Biochemist: The target is bacteriophage lambda head decoration protein D, from Paracoccaceae.

Target sequence: MHLTLSPTMGLPHQPETTLHVAGDILTIDGTEYDLSPVPEGGEGRADDSPFLGPITRENGVLRCTVRVVLGQTAADDQPPHPWVIAKALGVVEIPAIRKPLGGGAA

Starting binder: SSAEVIDSLLAEFREDPSDPKRPSGAGFLRYLRFRAAVYRDAELFSPEEIVSYFESLMNASDEEFERLLEAVKEEVRRRKAQ

Here is the predicted structure of the unmutated complex.
């Protein structure tokens, strides 16, 4: 699955978004979405949270853009977005720059 | 079969490029979530049960949807344990 991430800094105490991919099932914060109905060369309309824009399938590859919330371990400065994970499978780590651990973290 | 009924319900959400009346994004996402909950285990339910669950989920408020979908998932787990 090809995931494009649109990151947003979370509110205080807001947990970071979790992502998991198993076949055509995308799980976002424990919520499962079965994307198998999206046809080859077609799209599903999903312009509603957590999705940004349509879900498409091209050459057997599902493609979607999702809004993700960065947690408290994410640094204040991040690289330009959107962030692309071209072959998402299993637990998907959000590729945010993290705060240094040596700064007195408990 | 119950799986075929789930597949046939997709027709409610198919994109028509000239369609003056489109299903809401929320309705399609509700379908994808319902499918995630039941499709693999669809034969645990009658076609009539599938349609009944689907109609209830699609007509629910957002809060009631979450509650009803969780109840569907609990029923799947319960029937699998039989």
């Amino acid at each position: 699955m090809h995931l494009t991430l649109s990151p947003t800094m979370g509110l205080p105490h807001q947990p970071e978004t979790t992502l998991h991919v198993a076949g055509d099932i995308l799980t976002i914060d424990g919520t499962e979405y079965d994307l198998s109905p999206v046809p080859e060369g077609g799209e599903g309309r999903a312009d509603d949270s957590p999705f940004l824009g349509p879900i498409t399938r091209e050459n057997g590859v599902l493609r979607c853009t999702v809004r993700v919330v960065l947690g408290q371990t994410a640094a204040d400065d991040q690289p330009p977005h959107p962030w692309v994970i071209a072959k998402a499978l299993g637990v998907v780590e959000i590729p945010a720059i993290r705060k240094p651990l040596g700064g007195g973290a408990a | 079969s119950s799986a075929e009924v789930i597949d046939s319900l997709l027709a409610e959400f198919r994109e028509d490029p000239s369609d003056p009346k489109r299903p809401s994004g929320a309705g399609f996402l509700r379908y994808l979530r319902f499918r995630a909950a039941v499709y693999r285990d669809a034969e645990l339910f009658s076609p009539e049960e599938i349609v009944s669950y689907f109609e209830s989920l699609m007509n629910a408020s957002d809060e009631e949807f979450e509650r009803l979908l969780e109840a569907v998932k609990e029923e799947v787990r319960r029937r699998k344990a039989q």

Structural biologist: Every structure and effect here is a computed prediction, untested by experiment.

Biochemist: In the binder's first two helices, L10 touches target P37, and A36 meets target E32, Y33 and D34. Does L10->F + A36->I weaken binding?

Structural biologist: Yes, predicted binding is far weaker, with no reliable docking. Either larger side chain might crowd the interface. The starting binder remains our template, the best design so far.

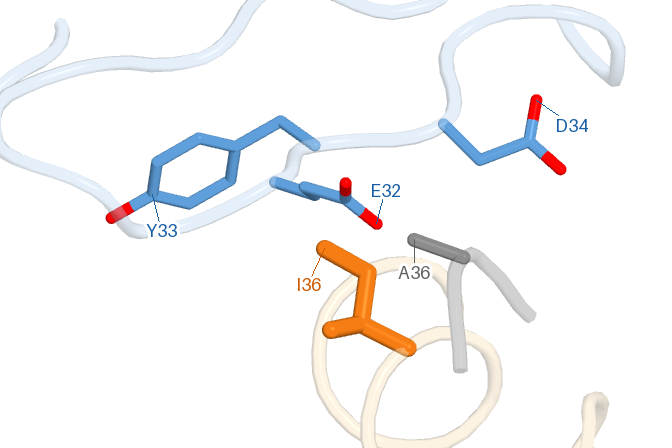
A36->I beside target E32, Y33 and D34, with the old side chain gray, the new one orange and target residues blue. Dashes in these pictures mark polar contacts in a single prediction; the text counts only contacts that most of the models share.

Biochemist: In helix 2, F28 rests on target G44, and R33 on target T31 and Y33. F28->L + R33->S would impair recognition. True?

Structural biologist: True, severely: the model finds no convincing placement. Both side chains shrink, perhaps giving up needed surface.

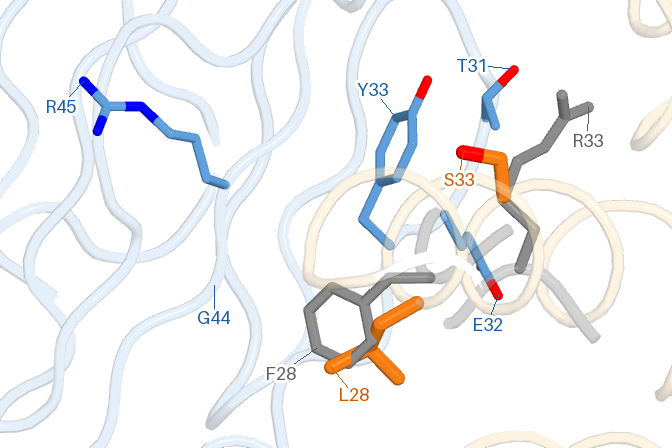
F28->L + R33->S near target T31, Y33 and G44.

Biochemist: Binder loop residue R22 sits near the like-charged target R45, while V72 in helix 4 has no steady contact. What does R22->N + V72->L do to the complex's strength?

Structural biologist: Nothing notable is predicted, so the template stays. N22 only grazes R45, and L72 stays off the interface. That repulsion may matter little.

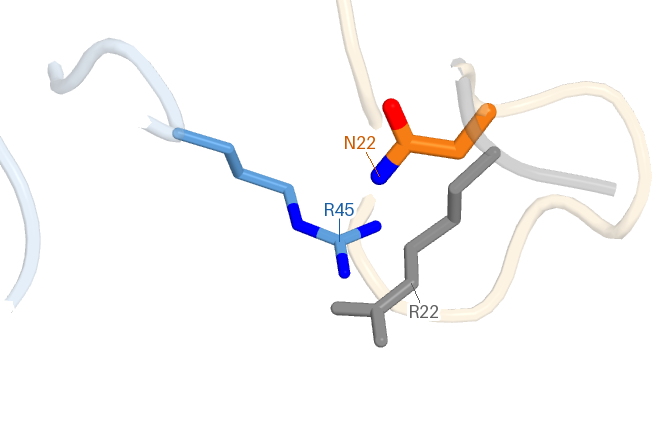
R22->N beside target R45.

Biochemist: L29 in helix 2 lies against target Y33, A46, D48 and F51. Does R22->H + L29->A make a weaker binder?

Structural biologist: No, a stronger one by prediction, and this becomes the template. H22 meets target E43, while A29 only brushes the target. Binder K21 gains contact with target P39 and a hydrogen bond to E40's backbone. F28 reaches target A46, though binder L32 loses some contact with D34. A smaller residue 29 may let the binder settle differently, but either mutation could be responsible.

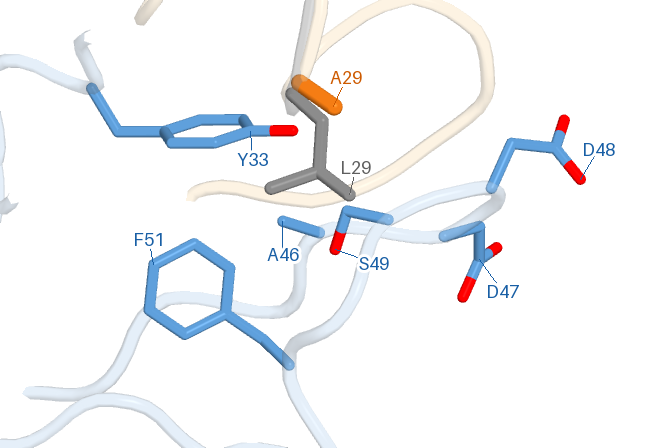
L29->A among target Y33, A46, D48 and F51.

Biochemist: Loop residue K21 now touches target P39 and G42 and hydrogen-bonds to the E40 and E43 backbones. I'd expect K21->L + R33->H to impair recognition. True?

Structural biologist: True, and greatly, with no dependable complex predicted. Both positions lose a long, positive side chain that may suit this acidic surface.

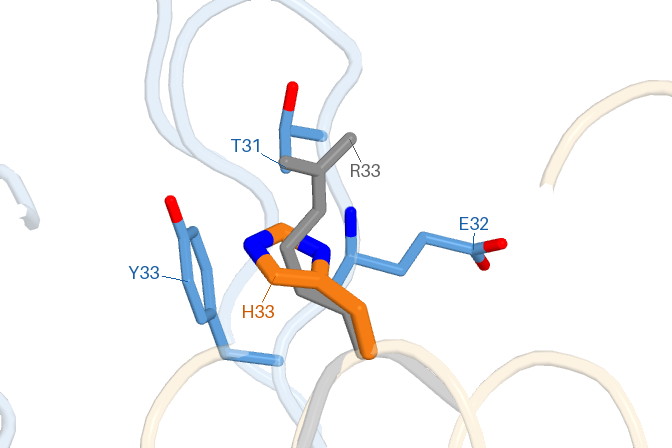
R33->H, laid onto the template's pose, near target T31, E32 and Y33.

Biochemist: Binder loop residue S24 skims target R45, and A29 skims target Y33 and A46 through S49. What does S24->E + A29->Q do?

Structural biologist: It sharply weakens the modelled complex. Yet E24 contacts R45, and Q29 touches Y33 and A46 and hydrogen-bonds to the D48 and S49 backbones. These gains don't explain the loss; renewed bulk at 29 might.

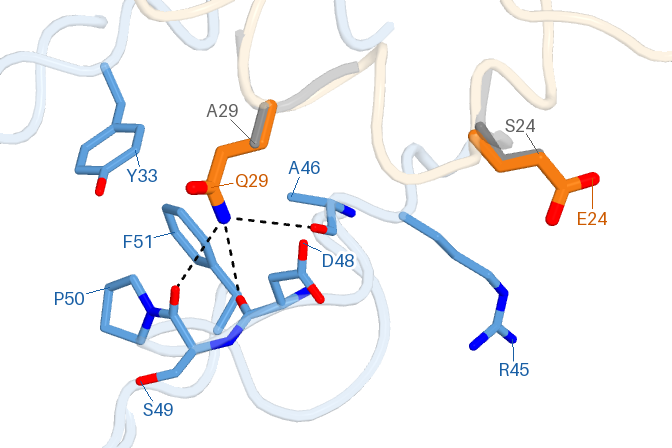
S24->E + A29->Q near target R45, A46, D48 and S49.

Biochemist: R35 in helix 2 forms a salt bridge with target D34, hydrogen-bonds to S36 and, like L10, touches P37. Does L10->M + R35->F weaken binding?

Structural biologist: Yes, heavily in the prediction, leaving no trustworthy arrangement. Phenylalanine cannot supply either polar interaction, though M10 may contribute too.

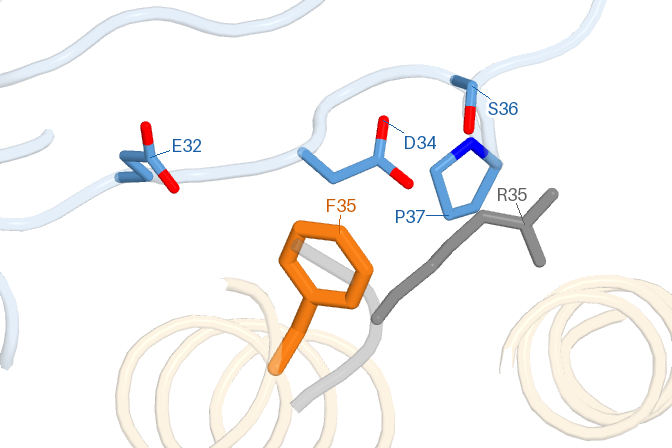
R35->F near target D34, S36 and P37.

Biochemist: With L10 on target P37 and loop residue G25 just reaching target R45, L10->R + G25->F would impair recognition. True?

Structural biologist: True, predicted recognition falls steeply. R10 hydrogen-bonds to the target's P37 and E43 backbones, but F25 finds no lasting partner. The binder shifts and K21 loses its hold on P39, E40 and E43, which may outweigh the new bonds.

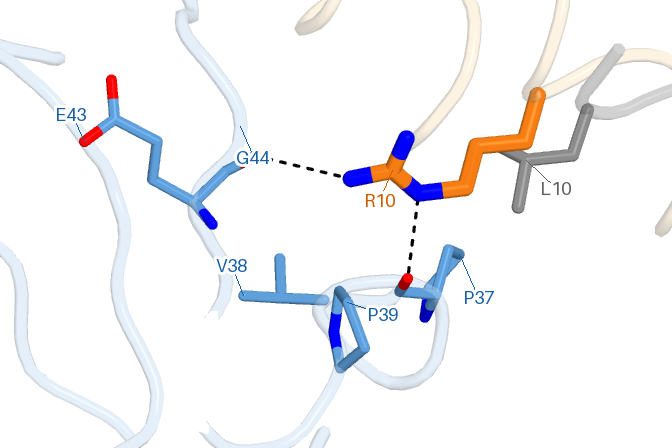
L10->R near target P37 and E43.

Biochemist: Binder loop residue P20 lightly touches target P39. What happens with P20->A + R33->F, which also replaces the arginine on target T31 and Y33?

Structural biologist: The computed complex is much weaker, with no credible docking. A ring may substitute poorly for arginine, or the loop may loosen without proline.

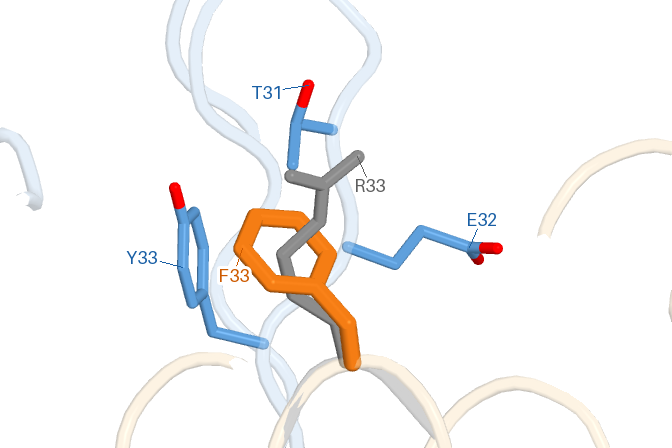
R33->F, laid onto the template's pose, near target T31, E32 and Y33.

Biochemist: F28 covers target G44, R45 and A46. Its helix neighbor L32 touches target P37 and shares a backbone hydrogen bond with D34. Does F28->Y + L32->I weaken binding?

Structural biologist: Yes, the predicted loss is large. Y28 keeps its partners. I32 keeps the backbone bond but trades P37 for Y33 and D34, and K21 loses its E40 bond. Either mutation might disturb the fit.

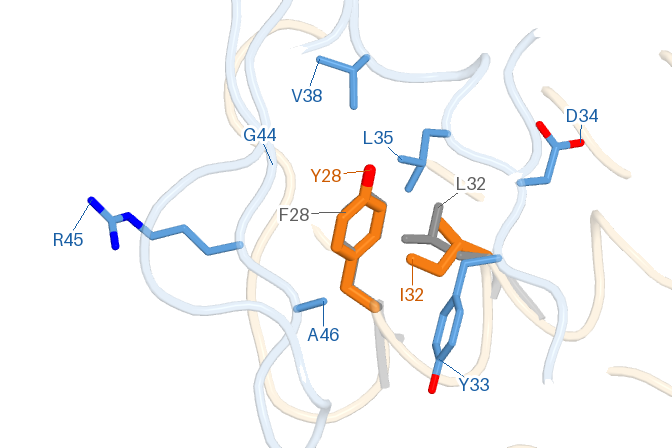
F28->Y + L32->I near target Y33, D34, G44 and A46.

Biochemist: L10->D + R33->Q, replacing contacts with target P37, T31 and Y33, would impair recognition. True?

Structural biologist: True, badly, and the modelled placement becomes uncertain. Aspartate probably suits a proline contact poorly, and both mutations make the binder more negative against an acidic partner.

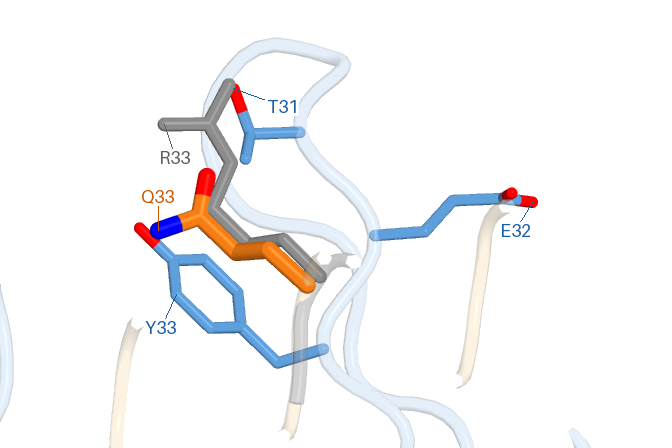
R33->Q near target T31, E32 and Y33.

Biochemist: What does R33->V alone do, at that contact with target T31 and Y33?

Structural biologist: It greatly weakens the predicted complex. Valine touches both residues too, so contacts don't explain it. Arginine's length or charge may matter, which fits every replacement tried here.

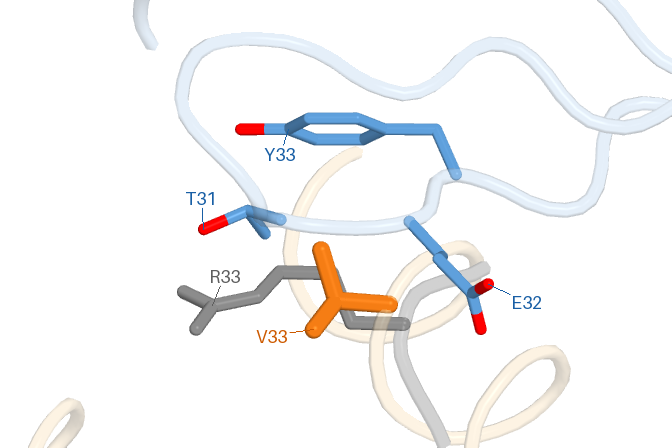
R33->V beside target T31, E32 and Y33.

Biochemist: Does F28->Y alone, over target G44 through A46, weaken binding?

Structural biologist: Yes, predicted binding is much weaker. Y28 keeps those neighbors, but K21 loses P39 and both its hydrogen bonds. The added hydroxyl may unsettle the binder's loop, and could suffice to explain the result with L32->I.

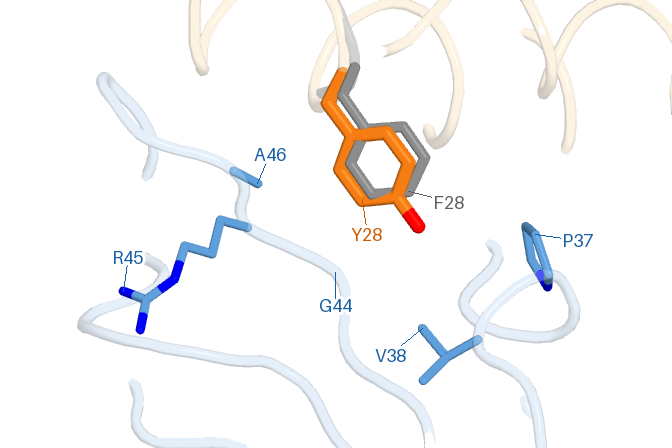
F28->Y beside target G44, R45 and A46.

Biochemist: F28->R + R33->N changes the residues facing target G44 through A46, and T31 and Y33. That would impair recognition. True?

Structural biologist: True, drastically, with no well-defined complex predicted. Losing R33 might be enough, and R28 could also repel target R45.

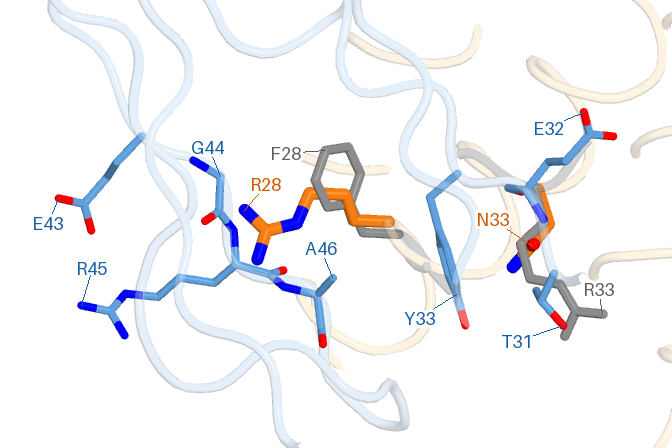
F28->R + R33->N, laid onto the template's pose, near target T31, Y33, G44 and R45.

Biochemist: What does R35->Y do, given the arginine's ties to target D34, S36 and P37?

Structural biologist: It weakens the modelled complex severely. Y35 holds no steady contact and the binder shifts, with F28 leaving target R45 and A36 leaving target Y33. The salt bridge probably helps anchor helix 2.

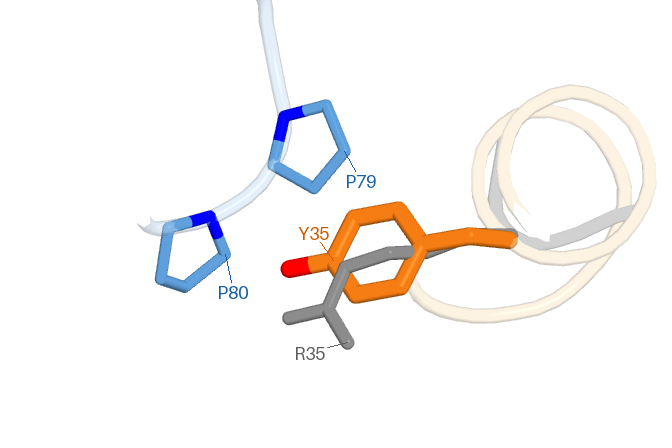
R35->Y, with the old binder laid onto the new pose, near target P79 and P80.

Biochemist: Binder loop residue P23 touches target G44 and shares a backbone hydrogen bond with R45. Does P23->Y weaken binding?

Structural biologist: No, predicted binding is stronger, making this the template. Y23 keeps the R45 bond, trades G44 for contact with target P39, and adds a backbone bond to E43. Unlike proline, tyrosine has a backbone NH to donate, and aromatic rings stack well against prolines; both probably help.

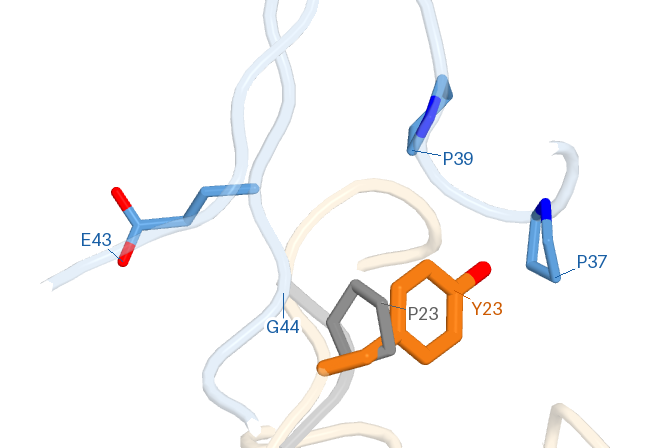
P23->Y near target P37, P39, E43 and G44.

Biochemist: Which design is best overall?

Structural biologist: The one carrying R22->H + P23->Y + L29->A, predicted to bind far better than the start.

Final binder: SSAEVIDSLLAEFREDPSDPKHYSGAGFARYLRFRAAVYRDAELFSPEEIVSYFESLMNASDEEFERLLEAVKEEVRRRKAQ

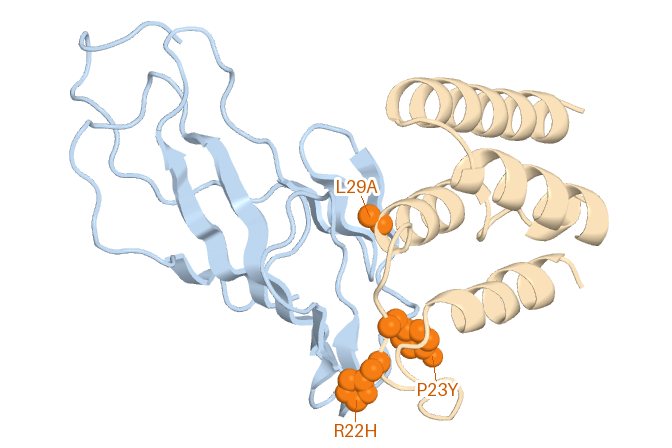
The final complex, with the target pale blue, the binder pale orange and side chains that differ from the start as orange spheres.

Biochemist: What does this target want from a binder?

Structural biologist: The predictions favor a helix along target T31 through P37, with arginines at binder 33 and 35, the latter pairing with target D34. They also favor phenylalanine at 28 over target G44 and A46, and a loop whose K21 and Y23 touch target P39 and hydrogen-bond to its neighbors' backbone.

Less certainly, since these changed only in pairs, they favor leucines at 10 and 32 against target P37, histidine at 22, and alanines at 29 and 36. They argue against replacing either arginine, adding a hydroxyl at 28, or accepting new contacts that displace the loop.